Q: The target is an RNA-binding protein from Bacteroidota, or possibly one domain of it: MGSYSIGEALNLLLERSKWKPKVTELRMREEWEAITSKTIAKYTRDVKLQNGVLTIYTDVAPLKQELFFGKEQLIRNINEYFKEMVVNDIVVK

The starting binder is a nanobody: QVQLVESGGGLVQPGGSLRLSCAASGFTFSDYAMNWVRQPPGKGLEWVSDIFSDPNFTTYADSVEGRFTIIRDNDKKMVYLQMTSLKTEDTAVYYCARGIGLGLGGGNLQGLDYEGQGTQVTVSS

Predicted structure:
Amino acid sequence: MGSYSIGEALNLLLERSKWKPKVTELRMREEWEAITSKTIAKYTRDVKLQNGVLTIYTDVAPLKQELFFGKEQLIRNINEYFKEMVVNDIVVK
Amino acid sequence: QVQLVESGGGLVQPGGSLRLSCAASGFTFSDYAMNWVRQPPGKGLEWVSDIFSDPNFTTYADSVEGRFTIIRDNDKKMVYLQMTSLKTEDTAVYYCARGIGLGLGGGNLQGLDYEGQGTQVTVSS
């Protein structure tokens, strides 16, 4: 159980790219507080990521307003956290 | 011109209580979430609590939850921080801050637009 061969490394990279959207969404959900803030996480019911569109579910009207007006900053913060372009739009509901 | 003026700090013993006040002017206070942040000696800023424009929605850092209460009075343009069961680690300069964009705290200090001069809280035996 040491290093990987070149063939094994290529297979791991291919498998990683098949799993990447699922892993990104899981990380988004599990790390939501670290990505955003304690307050945003407290009032977020769920997040879903599909085709670069992040849907944030909340029943709290002041939070919906903050997320709507701040969505461009939030997109930047998320992509900086992941160090790649994982979100290109945000929908709140 | 936005102004936030903090007051009410002082020296208290561990287990004591203080109430901090923040007087706001120069903006439509009722439109903004408000925050308390603090700077312990020799450390950077640390978020403490926030309150939405709707005063019923509040959030606290884990280290202060259950001990501190944030309150706002939109008519008087005031924010308060009622502190109880104070510990030596609560020693800091406390600032109130206006939220903008994603200006709800919980570790996101970049969304906080403005701070006053602060008020010193010292918890010591």

Where do they meet?

A: At a mostly helical site. With each chain numbered sequentially, the nanobody's CDR2 loop lies against target K38, T39, K42, Y43, V60, P62 and L63, and a glycine-rich stretch later in the binder also reaches the target. The complexes are models, and every binding outcome is predicted from them rather than measured.

Q: The first round mutates the binder's CDR2 with T59→Y. What happens?

A: It is predicted to be strongly deleterious. T59 rests against target K38, T39 and K42 and hydrogen-bonds to T39. Tyrosine yields no reliable binding geometry, perhaps because its ring is too large. The starting design remains the incumbent, the best so far, on which the next round builds.

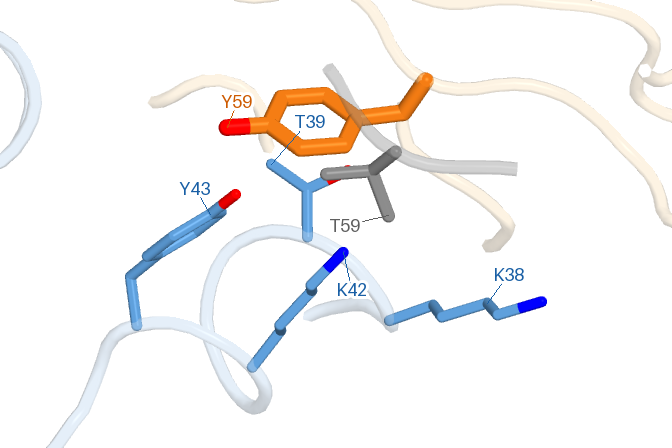
T59→Y beside target K38, T39, K42 and Y43, with the old side chain gray, the new one orange and target residues blue. Only one of the repeated predictions is pictured each time, with dashes for its possible hydrogen bonds; some don't hold up in repeat predictions, and the text doesn't count them.

Q: And T59→M?

A: That is inferior by the score. Methionine is flexible but lacks the hydroxyl that bonds to target T39, which may be why the binder's placement becomes uncertain.

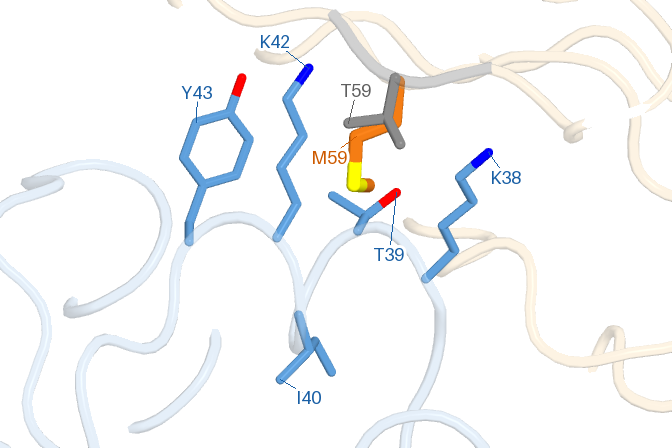
T59→M overlaid on the incumbent's pose, near target K38, T39 and K42.

Q: What about F57→L in CDR2, with L102→I and N108→L in the glycine-rich stretch?

A: Together they are predicted to be neutral, so the incumbent stays. Position 57 keeps target Y43 but loses V60, while 102 keeps target L74 but loses L67 and G70. Position 108 gives up only a glancing touch on target T36 and S37. The contacts don't explain why these losses cost so little.

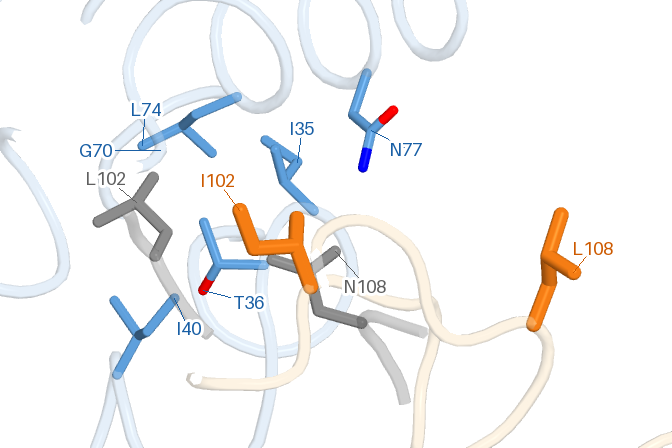
L102→I and N108→L near target T36, G70 and L74, with the old binder overlaid on the new pose.

Q: How does F52→I in CDR2 fare?

A: By the score, it is inferior. The F52 ring contacts target T39, Y43, V60, P62 and L63, whereas isoleucine only grazes T39 and E66. Binder E65 also loses its salt bridge to target K38. New hydrogen bonds to target E66 and T36 apparently don't compensate.

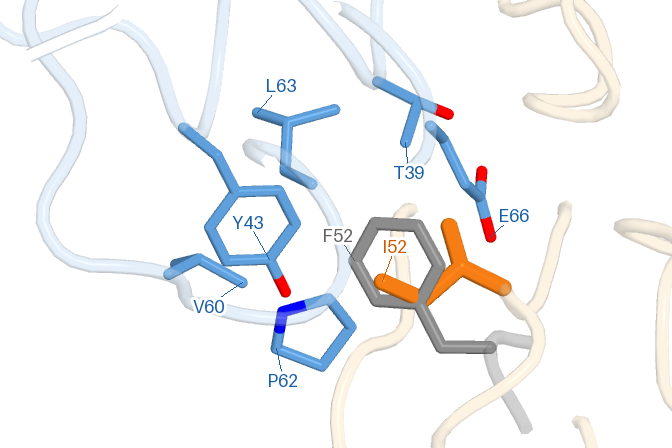
F52→I among target T39, Y43, V60, P62, L63 and E66.

Q: What does T59→L do?

A: It is far inferior by the score. The contacts with target K38, T39 and K42 give way to an unresolved complex. Like tyrosine and methionine, leucine is bigger than threonine, suggesting that this spot suits a small hydrogen-bonding residue.

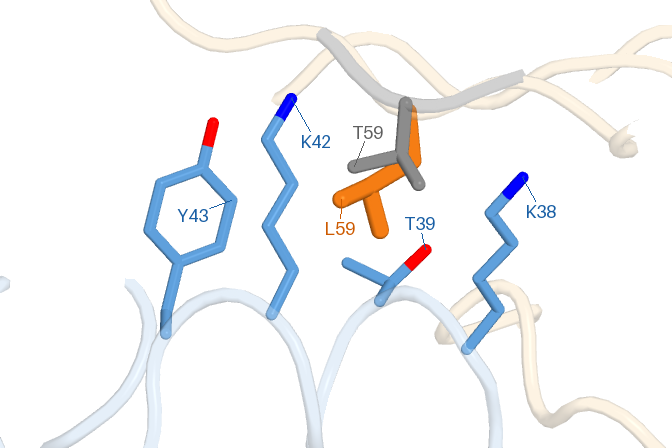
T59→L overlaid on the incumbent's pose, beside target K38, T39, K42 and Y43.

Q: Suppose F52→N, F57→Y and L102→D come together?

A: The set is predicted to be strongly deleterious, with no dependable placement. Polar groups replace hydrophobic ones facing target V60 and L63 at 52, and target L67 and L74 at 102. Burying them is probably costly, but no single mutation can be blamed.

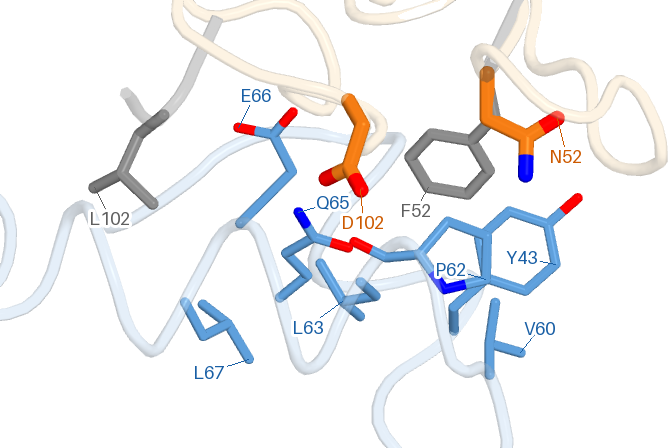
L102→D and F52→N overlaid on the incumbent's pose, near target Y43, L63, E66 and L67.

Q: And T59→Y with L102→W and G103→H?

A: This variant is far inferior by the score, and its docking is uncertain. G103 only brushes target E66 in the incumbent, and all three mutations add bulk. T59→Y does similar harm alone, so little can be inferred about the others.

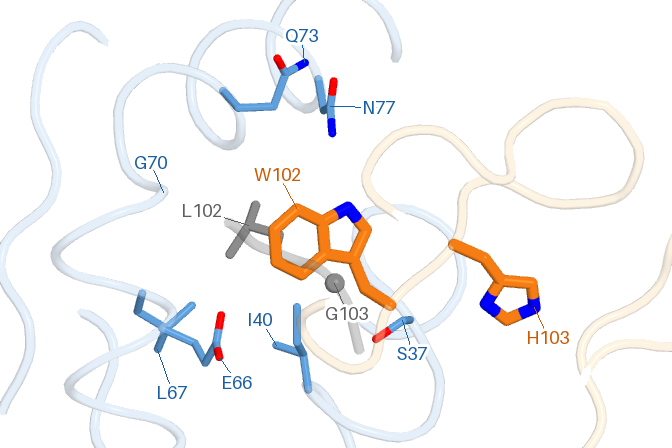
L102→W and G103→H overlaid on the incumbent's pose, near target E66, L67 and G70.

Q: What comes of F52→W?

A: The prediction is deleterious. Tryptophan stays aromatic but finds no clear fit, so it may be too big for phenylalanine's place between target Y43, P62 and L63.

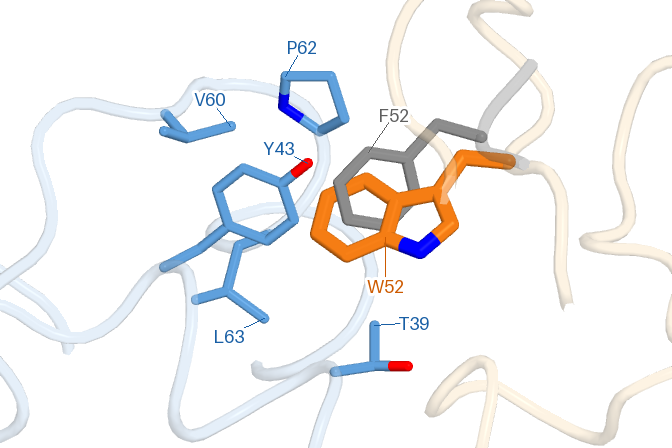
F52→W beside target T39, Y43, V60, P62 and L63.

Q: How about T58→W, L102→Q and L104→Q?

A: They are inferior by the score and leave the pose in doubt. T58 makes backbone hydrogen bonds with target K42 and Y43, L102 meets the target's L67 and L74, and L104 leans on its T39. Added bulk or lost hydrophobicity could be responsible.

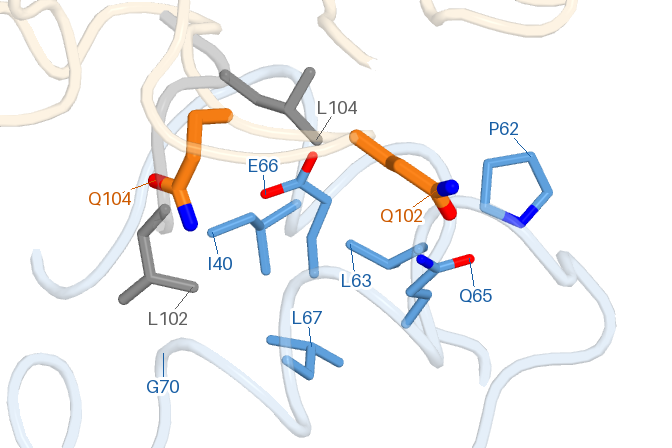
L102→Q and L104→Q overlaid on the incumbent's pose, near target I40, E66, L67 and G70.

Q: This round has D50→E, F52→G and F57→I, all in CDR2. The result?

A: It is predicted to be deleterious. E50 preserves the hydrogen bond to target T39, but I57 retains only target Y43, and G52 makes no lasting contact. Removing both rings plausibly leaves that hydrophobic patch poorly covered.

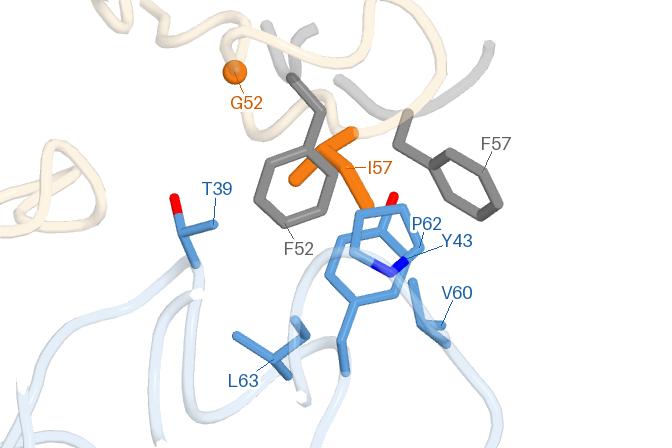
F57→I and F52→G near target T39, Y43, V60, P62 and L63.

Q: What about F57→Y alone?

A: It is superior by the score and becomes the incumbent. Tyrosine keeps the ring against target Y43 and V60, while binder L102 trades target L67 and G70 for Q73. The added hydroxyl has no evident partner, so the reason for the gain is unclear.

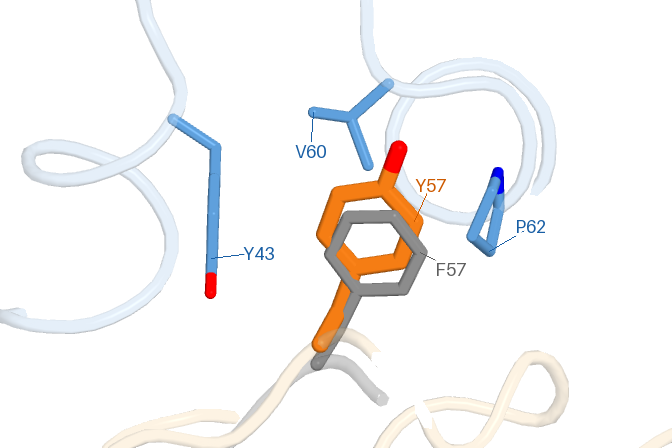
F57→Y beside target Y43, V60 and P62.

Q: And G101→P in the glycine-rich stretch?

A: This is predicted to be beneficial and is carried forward with Y57. Glycine's backbone hydrogen bond to target E66 is replaced by one to target S37, against which the proline also nestles. Binder D31 and A33 gain backbone bonds to target Q65 and E66, and binder Y32 meets target F69, though binder L102 and L104 shed some contacts. Proline restricts the backbone and may steady this new arrangement.

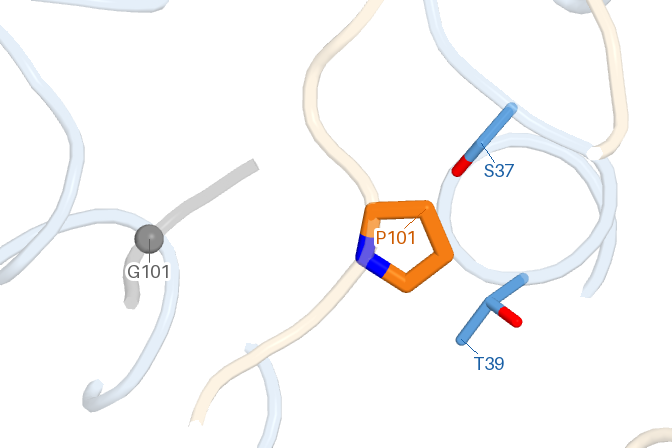
G101→P near target S37 and T39, with the old binder overlaid on the new pose.

Q: What follows from S53→N, Y57→R and G105→Q?

A: A strongly deleterious prediction, without a trustworthy pose. S53 hardly reaches target P62, but Y57 covers target Y43, V60 and P62, and G105 bonds backbone to backbone with target A34 and T36. Losing either the ring or glycine's flexibility could matter.

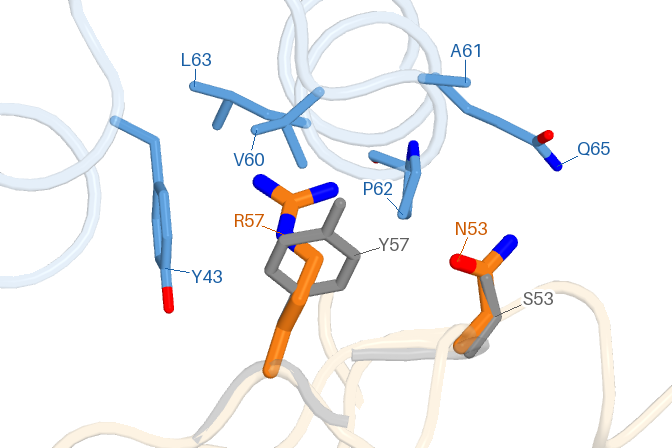
Y57→R and S53→N overlaid on the incumbent's pose, near target Y43, V60 and P62.

Q: How do Y32→E in CDR1, D54→I in CDR2 and L102→H do?

A: By the score they are far inferior. Position 32 exchanges contact with target F69 for a negative charge near target E66, a likely repulsion, and the neighboring backbone bonds disappear. H102 meets target I40 instead of G70, Q73 and N77. Position 54 still just skims target P62.

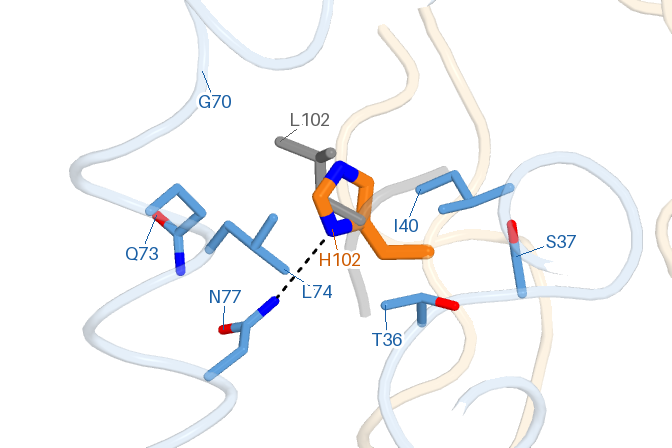
L102→H near target I40, G70, Q73 and N77.

Q: And D54→F?

A: It is predicted to be deleterious. The ring, like aspartate, scarcely meets target P62, so it probably adds exposed hydrophobic surface. Meanwhile binder Y57 loses target P62, and binder L104 loses target N77.

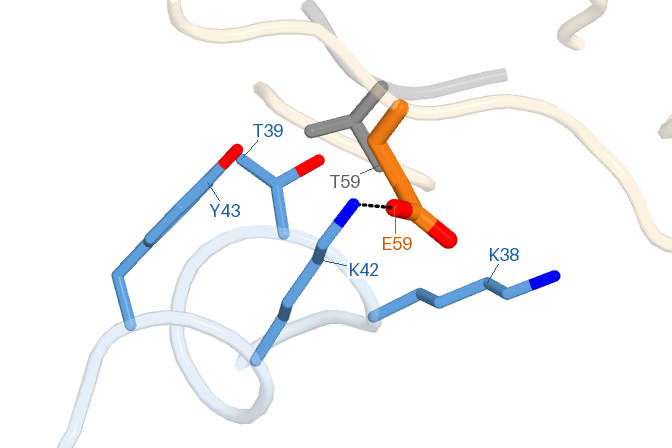
T59→E beside target K38, T39, K42 and Y43.

Q: Two separate rounds need distinguishing here. Before that mutation at 54 comes the combination of Y32→I, T59→E and G99→K. How does it fare?

A: That combination is far inferior by the score, with no settled complex. In the incumbent, Y32 lies on target F69, T59 on target K38 and K42, and G99 grazes target E66. Glutamate may be too long at 59 despite the nearby lysines, but its effect isn't isolated.

Q: So where does D54→F, the round after it, leave things?

A: It is inferior by a smaller margin, and the incumbent keeps D54.

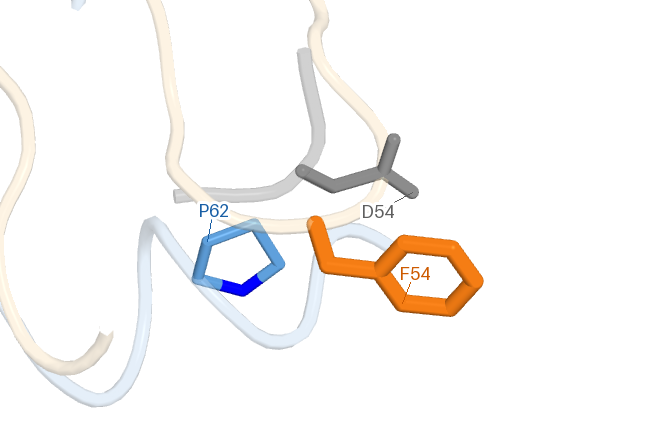
D54→F beside target P62.

Q: What about Y32→I, F52→L and Q110→G?

A: The trio is superior by the score and is kept. L52 holds target Y43, P62 and L63 while releasing T39 and V60. I32 leaves target F69 and only brushes E66, and G110 drops a hydrogen bond to target Q73. These losses don't explain the gain, and no one mutation can take credit.

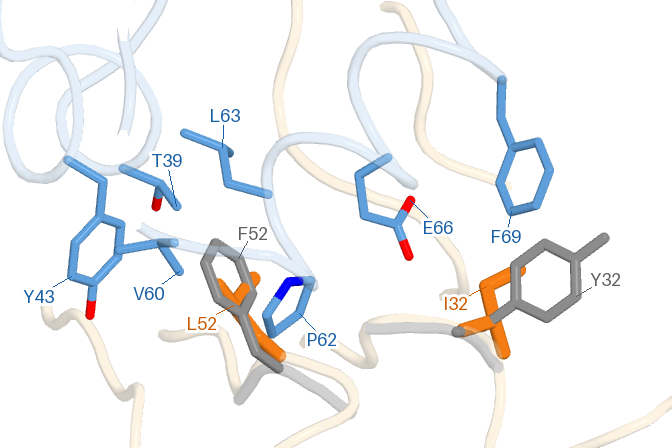
F52→L and Y32→I near target Y43, P62, L63, E66 and F69.

Q: Which design is best overall?

A: The one carrying Y32→I, F52→L, F57→Y, G101→P and Q110→G, far superior to the start by the score: QVQLVESGGGLVQPGGSLRLSCAASGFTFSDIAMNWVRQPPGKGLEWVSDILSDPNYTTYADSVEGRFTIIRDNDKKMVYLQMTSLKTEDTAVYYCARGIPLGLGGGNLGGLDYEGQGTQVTVSS

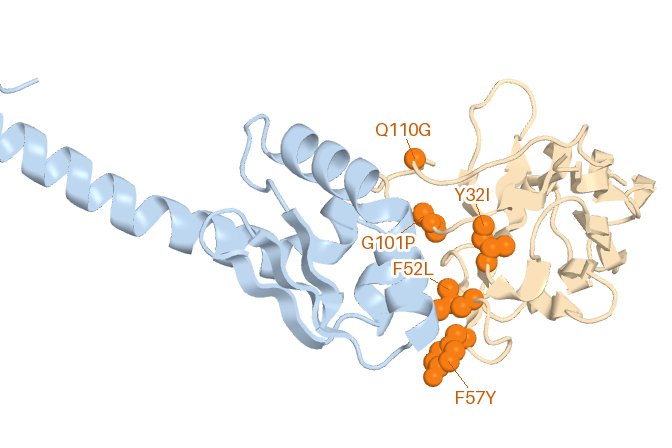
The final complex, with the target pale blue, the binder pale orange and side chains that differ from the start as orange spheres.

Q: What does this target want from a binder?

A: The predictions favor hydrophobic cover for target Y43, V60, P62 and L63, supplied by leucine or phenylalanine at binder position 52 and tyrosine at 57. They favor a small threonine at 59, with binder D50 hydrogen-bonding to target T39, and binder D62 and E65 pairing with target K38. Proline is preferred at 101, in a stretch where binder I100, L102 and L104 provide packing and G105 makes backbone bonds.

They disfavor larger residues at 59, isoleucine or tryptophan at 52, and phenylalanine at 54. Less certainly, since the evidence comes from combined mutations, they also disfavor polar residues at 102 and a negative charge at 32, close to target E66.